The target is a group-specific protein from the Bacillus cereus group: MKQVKHNDFYFGKVKWNEMFEDELDLVNALKLIEIDKFKKNCNGYEFIEGFQKTLMRKGELSKPQMTQLKRLAKQVYKYHNNL

The starting binder is a nanobody: QVQLVESGGGLVQAGGSLRLSCAASGRTFGILYMGWFRQAPGKERESVAAITGSGSKTHYADSVKGRFTISRDNSKNTVYLQMNSLKPEDTAVYYCAASRRFRGLTEENVNYWGQGTQVTVSS

The two are predicted to dock like this:
């Protein structure tokens, strides 16, 4: 018997602003990642860790850093939803 | 898992004010899209107000705009509903709700419900 399930990760077809209301919510979600748990299962954790450090030091991300965070939005979403 | 506990309900005269609180447990409170629903006797449960995880955006039912204000304090894991200029038609059980979705709060996407708190507005 073949089991057909929707892929909870089909958000890959969806832009970052369809996963998060705005940049403030994406940054909020980034801040709340427990980096040691994130490292175990997610590509791009070095960027996430770096962005967290930048936020702690400077309070904001640069425009290029925000662009890269948007590219990683699916990984941030998956982490918080246990996907 | 998240547990939601409402407080602040009670009896109030029309024109009065009441502040509901929803205390949340869990480490992911700050990412949850949260809000309030209400259900009057014999009616379907309806959305009242919602707020994004960061607090960046709020939404209100037309019937409460200008009278109710939703807010959150992520350092206290608490969402508030300030209800002013209360009317008898605001009488209902008010439920705190939370969703792990980051866009829109609808009854269908709510992951966690509180047990509800009664608000009764006398004329």
């Amino acid at each position: 018997m073949k089991q057909v399930k929707h892929n909870d990760f089909y958000f890959g077809k969806v832009k970052w602003n369809e996963m998060f209301e705005d940049e403030l919510d994406l940054v909020n979600a980034l801040k709340l990642i427990e980096i040691d748990k994130f490292k175990k299962n997610c590509n791009g954790y070095e960027f996430i860790e770096g962005f967290q450090k930048t936020l702690m030091r400077k309070g904001e991300l640069s425009k290029p850093q925000m662009t890269q965070l948007k590219r990683l939005a699916k990984q941030v979403y998956k982490y918080h939803n246990n996907l | 898992q998240v547990q939601l506990v409402e407080s602040g309900g009670g009896l109030v005269q029309a024109g009065g004010s009441l502040r509901l609180s929803c205390a949340a447990s869990g480490r992911t409170f700050g990412i949850l899209y949260m809000g309030w629903f209400r259900q009057a006797p014999g009616k379907e449960r309806e959305s009242v107000a919602a707020i994004t995880g960061s607090g960046s955006k709020t939404h209100y039912a037309d019937s409460v705009k200008g009278r109710f204000t939703i807010s959150r304090d992520n350092s206290k894991n608490t969402v508030y509903l300030q209800m002013n200029s209360l009317k008898p038609e605001d009488t209902a059980v008010y439920y705190c709700a939370a969703s792990r979705r980051f866009r829109g709060l609808t009854e269908e996407n709510v992951n966690y419900w509180g047990q509800g708190t009664q608000v009764t507005v006398s004329s």

The site is largely helical. The binder's CDR2 loop meets an acidic stretch of the target (Glu21, Asp22, Asp25), while CDR1 and CDR3 reach hydrophobic and aromatic target residues (Phe20, Leu32, Tyr77, His80). Numbering is sequential along each chain, not by an antibody scheme.

All structures and binding changes here are computed, not measured. Each round makes substitutions in the running best binder, initially the starting nanobody.

Round 1. What follows from changing methionine 34 to valine, at a CDR1 position with no steady target contact?

Prediction: Binding is essentially unchanged in silico, and methionine stays. The variant cannot be placed reliably on the target, so contacts offer no explanation.

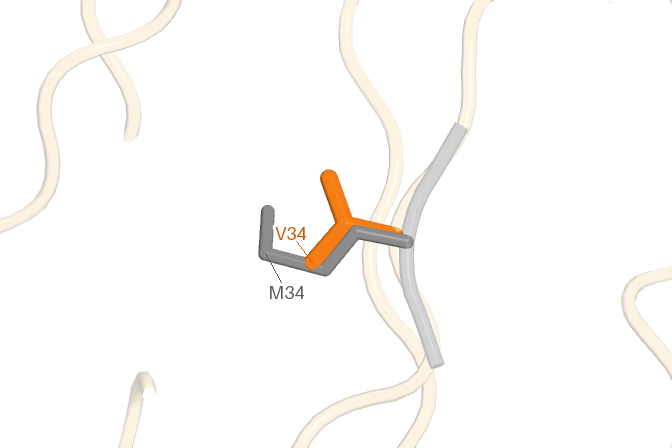
Methionine 34 to valine, with the old side chain gray and the new orange; target residues, blue in close-ups, are too distant to appear here. Dashes in these pictures mark polar contacts in a single prediction; the text counts only contacts that most of the models share.

Round 2. How do isoleucine 31 to valine, serine 56 to leucine and phenylalanine 102 to asparagine fare together? Ile31 touches target Leu32 and His80, Ser56 hydrogen-bonds to target Asp22 and touches Leu24, and Phe102 lies against target Phe20, Tyr77 and His80.

Prediction: The combination underperforms in silico, and its placement is uncertain. Reduced hydrophobic packing or a lost hydrogen bond could be responsible.

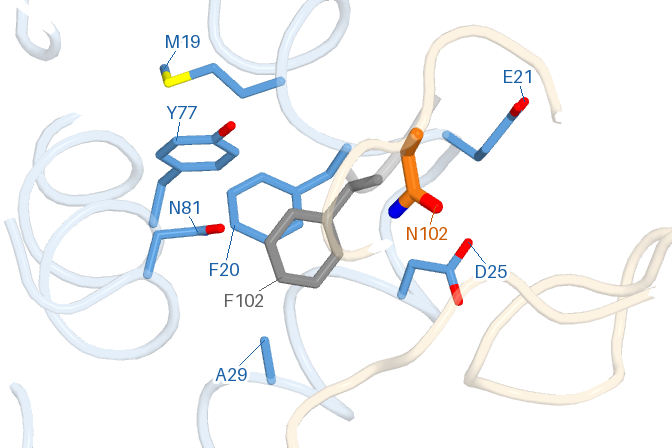
Phenylalanine 102 to asparagine, overlaid on the earlier pose near target Phe20 and Tyr77.

Round 3. What does serine 54 to threonine do? This CDR2 serine touches target Leu24, Asp25 and Asn28, hydrogen-bonding to Asp25 through both backbone and side chain.

Prediction: Predicted binding is weaker, with no dependable pose. Threonine keeps the hydroxyl, so its extra methyl group may crowd a close-fitting turn.

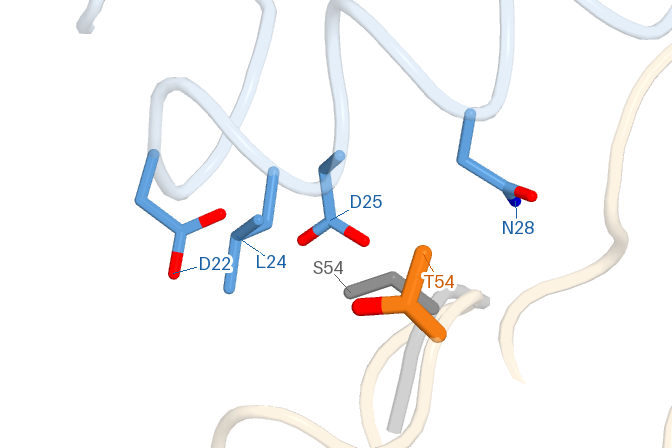
Serine 54 to threonine, overlaid on the earlier pose beside target Leu24, Asp25 and Asn28.

Round 4. What about glycine 53 to serine, where CDR2 only grazes target Asp25 and Asn28?

Prediction: Computed binding is about level, and glycine stays. The serine hydrogen-bonds to both target residues, but these bonds may merely repay the cost of displacing water.

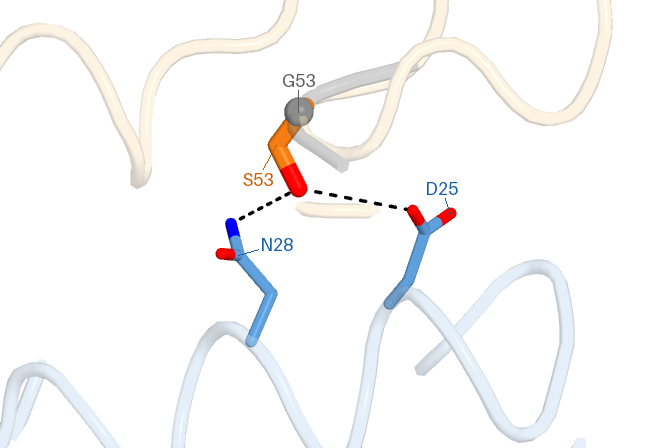
Glycine 53 to serine, with target Asp25 and Asn28.

Round 5. How does CDR3 respond to arginine 103 to phenylalanine? The arginine hydrogen-bonds to the backbone of target Asn17 and rests against Glu18.

Prediction: The substitution is computed to be unfavorable. No clear pose emerges, but a ring lacking charge and hydrogen-bond donors probably suits this acidic region poorly.

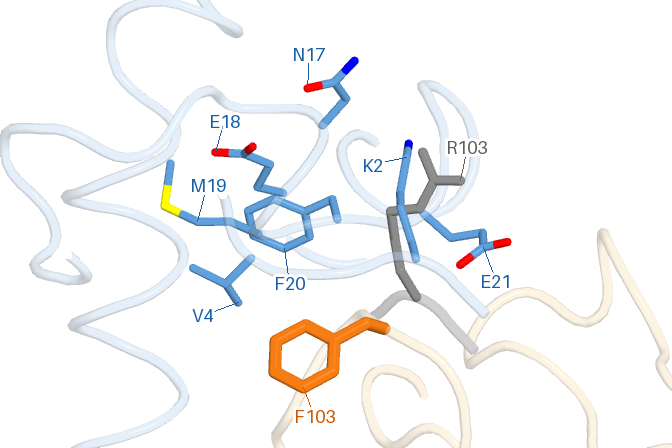
Arginine 103 to phenylalanine, with target Asn17, Glu18, Met19 and Phe20.

Round 6. What comes of combining tyrosine 33 to proline, threonine 52 to serine and asparagine 111 to aspartate? Tyr33 in CDR1 brushes target Glu21, Thr52 in CDR2 touches target Glu21 and Asp25, and Asn111 in CDR3 has no steady partner.

Prediction: A large predicted gain makes this the running best. Pro33 has no steady contact, Ser52 touches target Glu21, and Asp111 hydrogen-bonds to target His6, plausibly because carboxylate is a good acceptor.

The binder also shifts. Its Ile31, Arg100 and Arg103 gain contacts with target Asn28, Asn81 and Phe20, respectively, while its Gly30 and Ser54 release target Asn28 and its Ser56 leaves target Leu24. The overall fit may matter, and this round credits no single substitution.

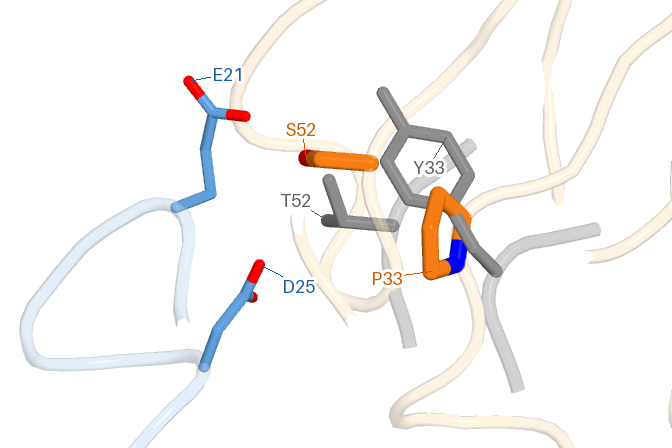
Threonine 52 to serine and tyrosine 33 to proline, with target Glu21 and Asp25.

Round 7. What is the effect of isoleucine 31 to proline? This CDR1 side chain now sits against target Asn28, Ala29, Leu32 and His80.

Prediction: Predicted binding is much weaker, without a trustworthy pose. Proline likely covers less of this surface and may distort the loop.

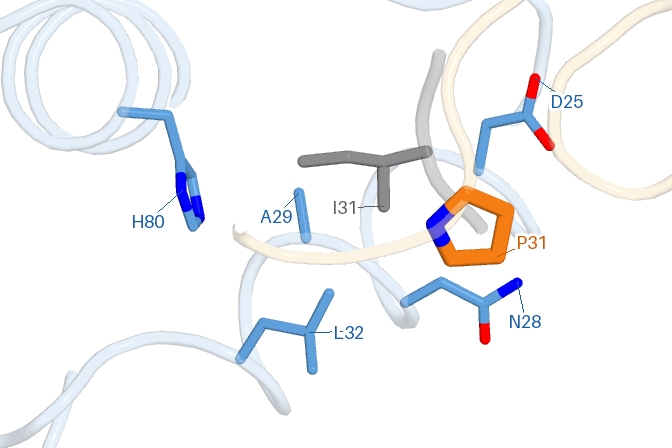
Isoleucine 31 to proline, overlaid on the earlier pose near target Asn28, Ala29, Leu32 and His80.

Round 8. How does glycine 53 to asparagine fare, with the glycine now just brushing target Asp25?

Prediction: The result is a predicted loss. Asn53 touches target Asp25 and hydrogen-bonds to Asn28, and binder Gly30 and Ser52 gain hydrogen bonds. However, binder Arg100 loses bonds to target His80 and Asn81, binder Ile31 leaves target Asn28, and binder Arg27 nears the similarly charged target Lys37. These costs seem to outweigh the new bonds.

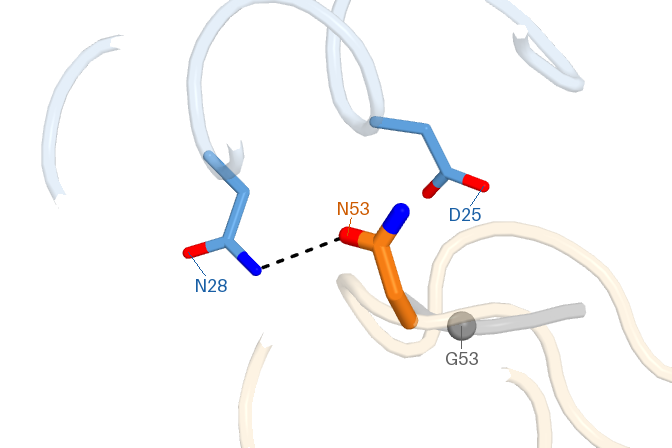
Glycine 53 to asparagine, with target Asp25 and Asn28.

Round 9. What happens with arginine 27 to isoleucine, isoleucine 31 to threonine and arginine 100 to tyrosine? In CDR1, Arg27 bonds to the backbone of target Leu32 and touches Glu34, while Ile31 covers the patch around target Leu32. Arg100 in CDR3 hydrogen-bonds to target His80 and Asn81.

Prediction: The trio underperforms badly in silico and cannot be placed confidently. Losing the arginines' hydrogen-bond donors and making position 31 polar could each contribute.

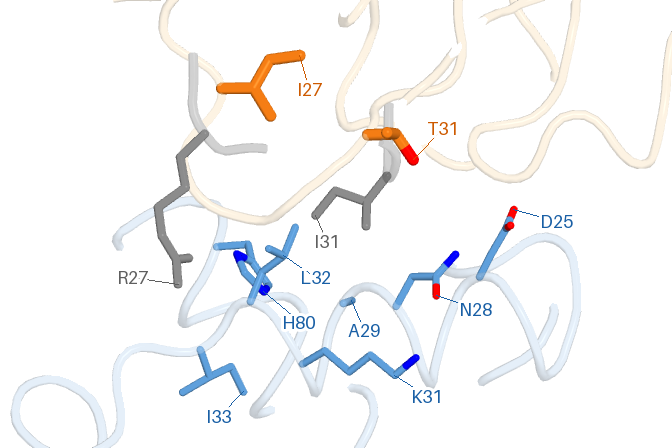
Isoleucine 31 to threonine and arginine 27 to isoleucine, overlaid on the earlier pose near target Asn28, Leu32 and His80.

Round 10. What does valine 110 to leucine bring? This CDR3 residue hydrogen-bonds through its backbone to target Lys5.

Prediction: It brings a large predicted loss and an uncertain pose. The contact does not explain this, since leucine has the same backbone; perhaps valine's shape supports the loop.

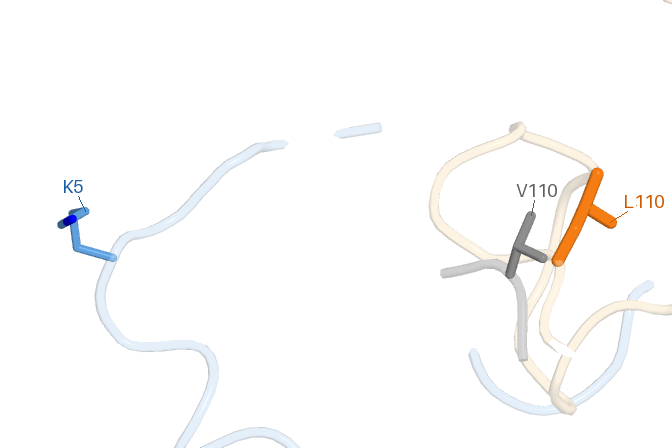
Valine 110 to leucine, with target Lys5.

Round 11. How do serine 52 to aspartate, arginine 101 to phenylalanine and phenylalanine 102 to lysine act together? Ser52 touches target Glu21, Arg101 lies against target His6 and Phe9, and Phe102 meets the target's aromatic cluster.

Prediction: The set is computed to be highly unfavorable, leaving no reliable pose. An acid beside target Glu21 and a charge replacing a packed ring are plausible causes, inseparable here from the substitution at 101.

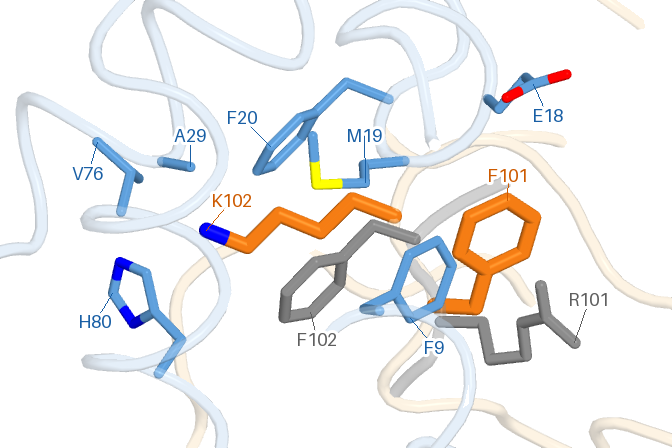
Phenylalanine 102 to lysine and arginine 101 to phenylalanine, overlaid on the earlier pose near target Phe9, Phe20 and His80.

Round 12. What results from phenylalanine 102 to glycine alone? The CDR3 ring contacts target Phe20, Tyr77 and His80.

Prediction: Predicted binding is far weaker, and the placement is unclear. This isolates position 102, suggesting that its aromatic packing matters, although glycine may also loosen the loop.

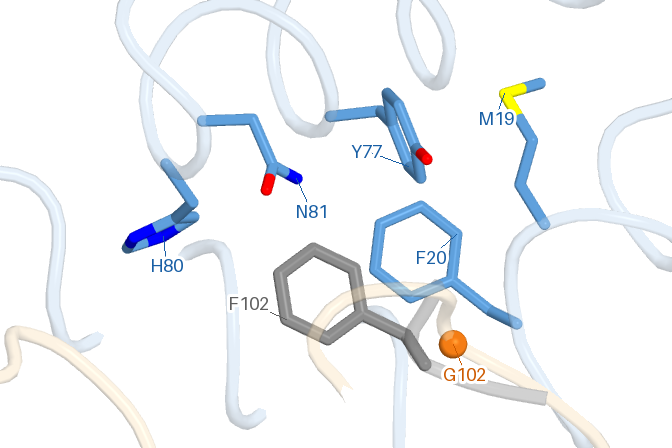
Phenylalanine 102 to glycine, overlaid on the earlier pose among target Phe20, Tyr77 and His80.

Round 13. What about lysine 57 to tyrosine, arginine 101 to threonine and asparagine 109 to aspartate? Lys57 in CDR2 touches target Glu21; in CDR3, Arg101 meets target His6 and Phe9, and Asn109 grazes target Lys5.

Prediction: The predicted loss is large, with no settled pose. All three make the binder more negative, which may suit the acidic site poorly, and threonine lacks arginine's reach.

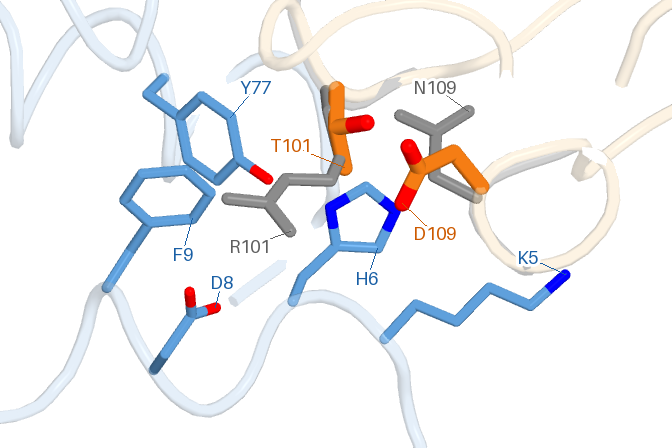
Arginine 101 to threonine and asparagine 109 to aspartate, overlaid on the earlier pose near target Lys5, His6 and Phe9.

Round 14. What follows from aspartate 111 to serine, where the aspartate hydrogen-bonds to target His6?

Prediction: Serine underperforms by a wide margin in silico and finds no steady partner. Binder Gly30 and Ser56 regain their earlier contacts, but binder Ile31 leaves target Asn28 and Leu32, and binder Arg100 loses its bond to target His80. Asp111 therefore appears to help hold the whole arrangement.

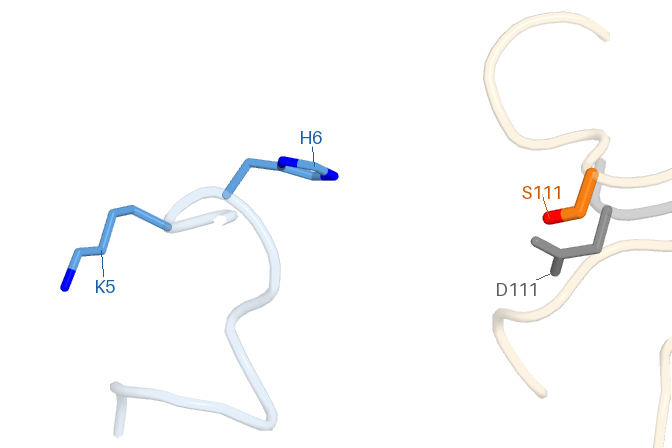
Aspartate 111 to serine, with target Lys5 and His6.

Round 15. How do serine 52 to histidine, glycine 53 to tyrosine and glycine 104 to isoleucine fare? Ser52 touches target Glu21, Gly53 skims target Asp25, and Gly104 in CDR3 skims target Glu21.

Prediction: Together they are computed to be strongly unfavorable, and no convincing pose results. Each adds bulk close to the target, so crowding is a reasonable guess.

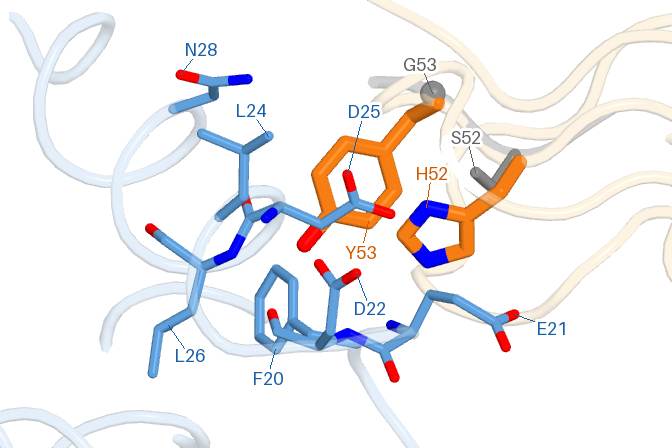
Glycine 53 to tyrosine and serine 52 to histidine, overlaid on the earlier pose near target Glu21, Asp25 and Asn28.

Round 16. What does glutamate 108 to valine do? This CDR3 glutamate hydrogen-bonds through its backbone to target Lys5.

Prediction: Predicted binding is stronger, and valine joins the running best. Val108 only brushes target Lys5, while binder Asp111 now also rests against target His6. The benefit may come from a small adjustment of the loop.

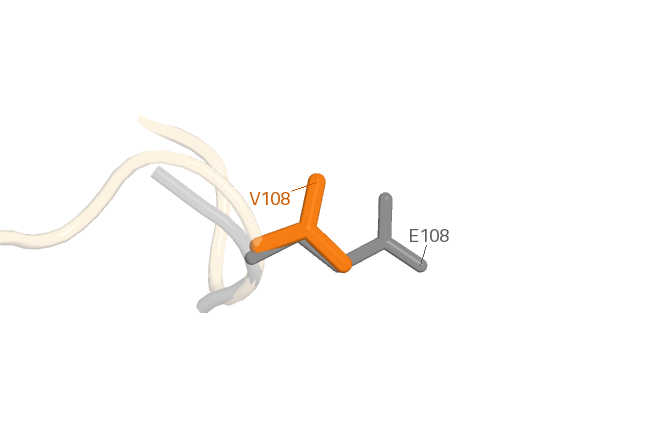
Glutamate 108 to valine, with no target residue near enough to draw.

Round 17. How does methionine 34 to valine fare in this background, where the methionine still has no steady target contact?

Prediction: It outperforms the running best in silico and is kept. Val34 has no steady partner either, so contacts do not explain the gain. This position usually faces a nanobody's core, and repacking there may help only after the substitutions adopted since round 1, when it made little difference.

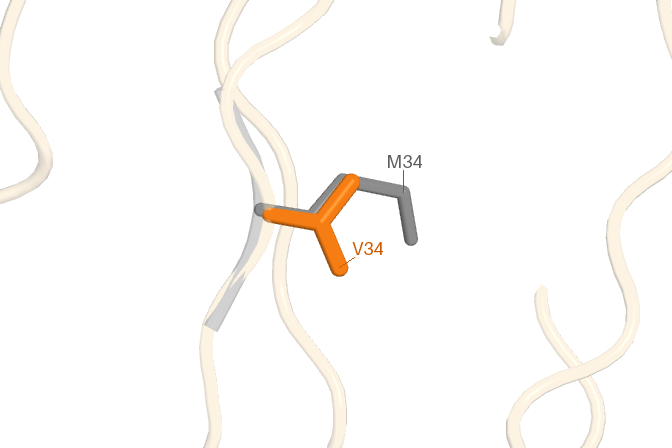
Methionine 34 to valine, with no target residue close enough to show.

The overall best design is: QVQLVESGGGLVQAGGSLRLSCAASGRTFGILPVGWFRQAPGKERESVAAISGSGSKTHYADSVKGRFTISRDNSKNTVYLQMNSLKPEDTAVYYCAASRRFRGLTEVNVDYWGQGTQVTVSS

It carries Pro33, Val34, Ser52, Val108 and Asp111. Its predicted binding is much stronger than the starting nanobody's, though the modelled interface is only moderately confident.

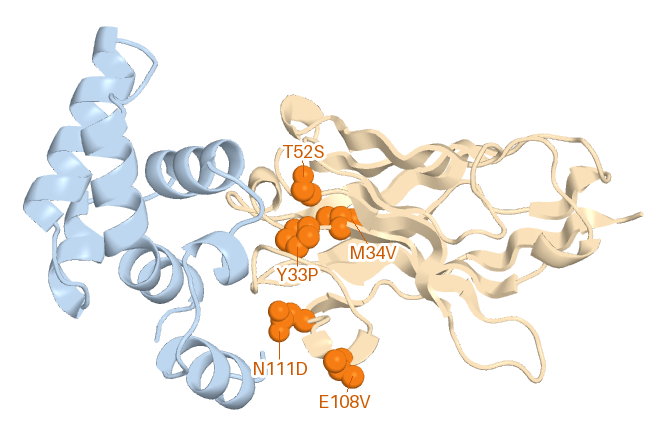
The final complex, with the target pale blue, the binder pale orange and side chains that differ from the start as orange spheres.

Against this target, the predictions favor hydrophobic packing flanked by polar contacts. The binder does best with an aromatic ring at 102 against target Phe20, Tyr77 and His80, and a branched hydrophobe at 31 against target Leu32 and His80. Aspartate is favored at 111, where it finally forms a salt bridge with target Lys5 alongside its bond to His6. Small CDR2 residues, Gly53 and serines at 52, 54 and 56, fit the target's acidic stretch. Binder Arg103 supplies hydrogen bonds to the target backbone. Binder Arg27, Lys57, Arg100 and Arg101 also look worth keeping, though they are changed only in combinations. Valine is preferred at 34, 108 and 110, possibly for loop shape.

The predictions argue against enlarging the small CDR2 residues, trimming the hydrophobes at 31 and 102, or stripping positive side chains from the interface. They also suggest judging any new hydrogen bond by what it costs elsewhere.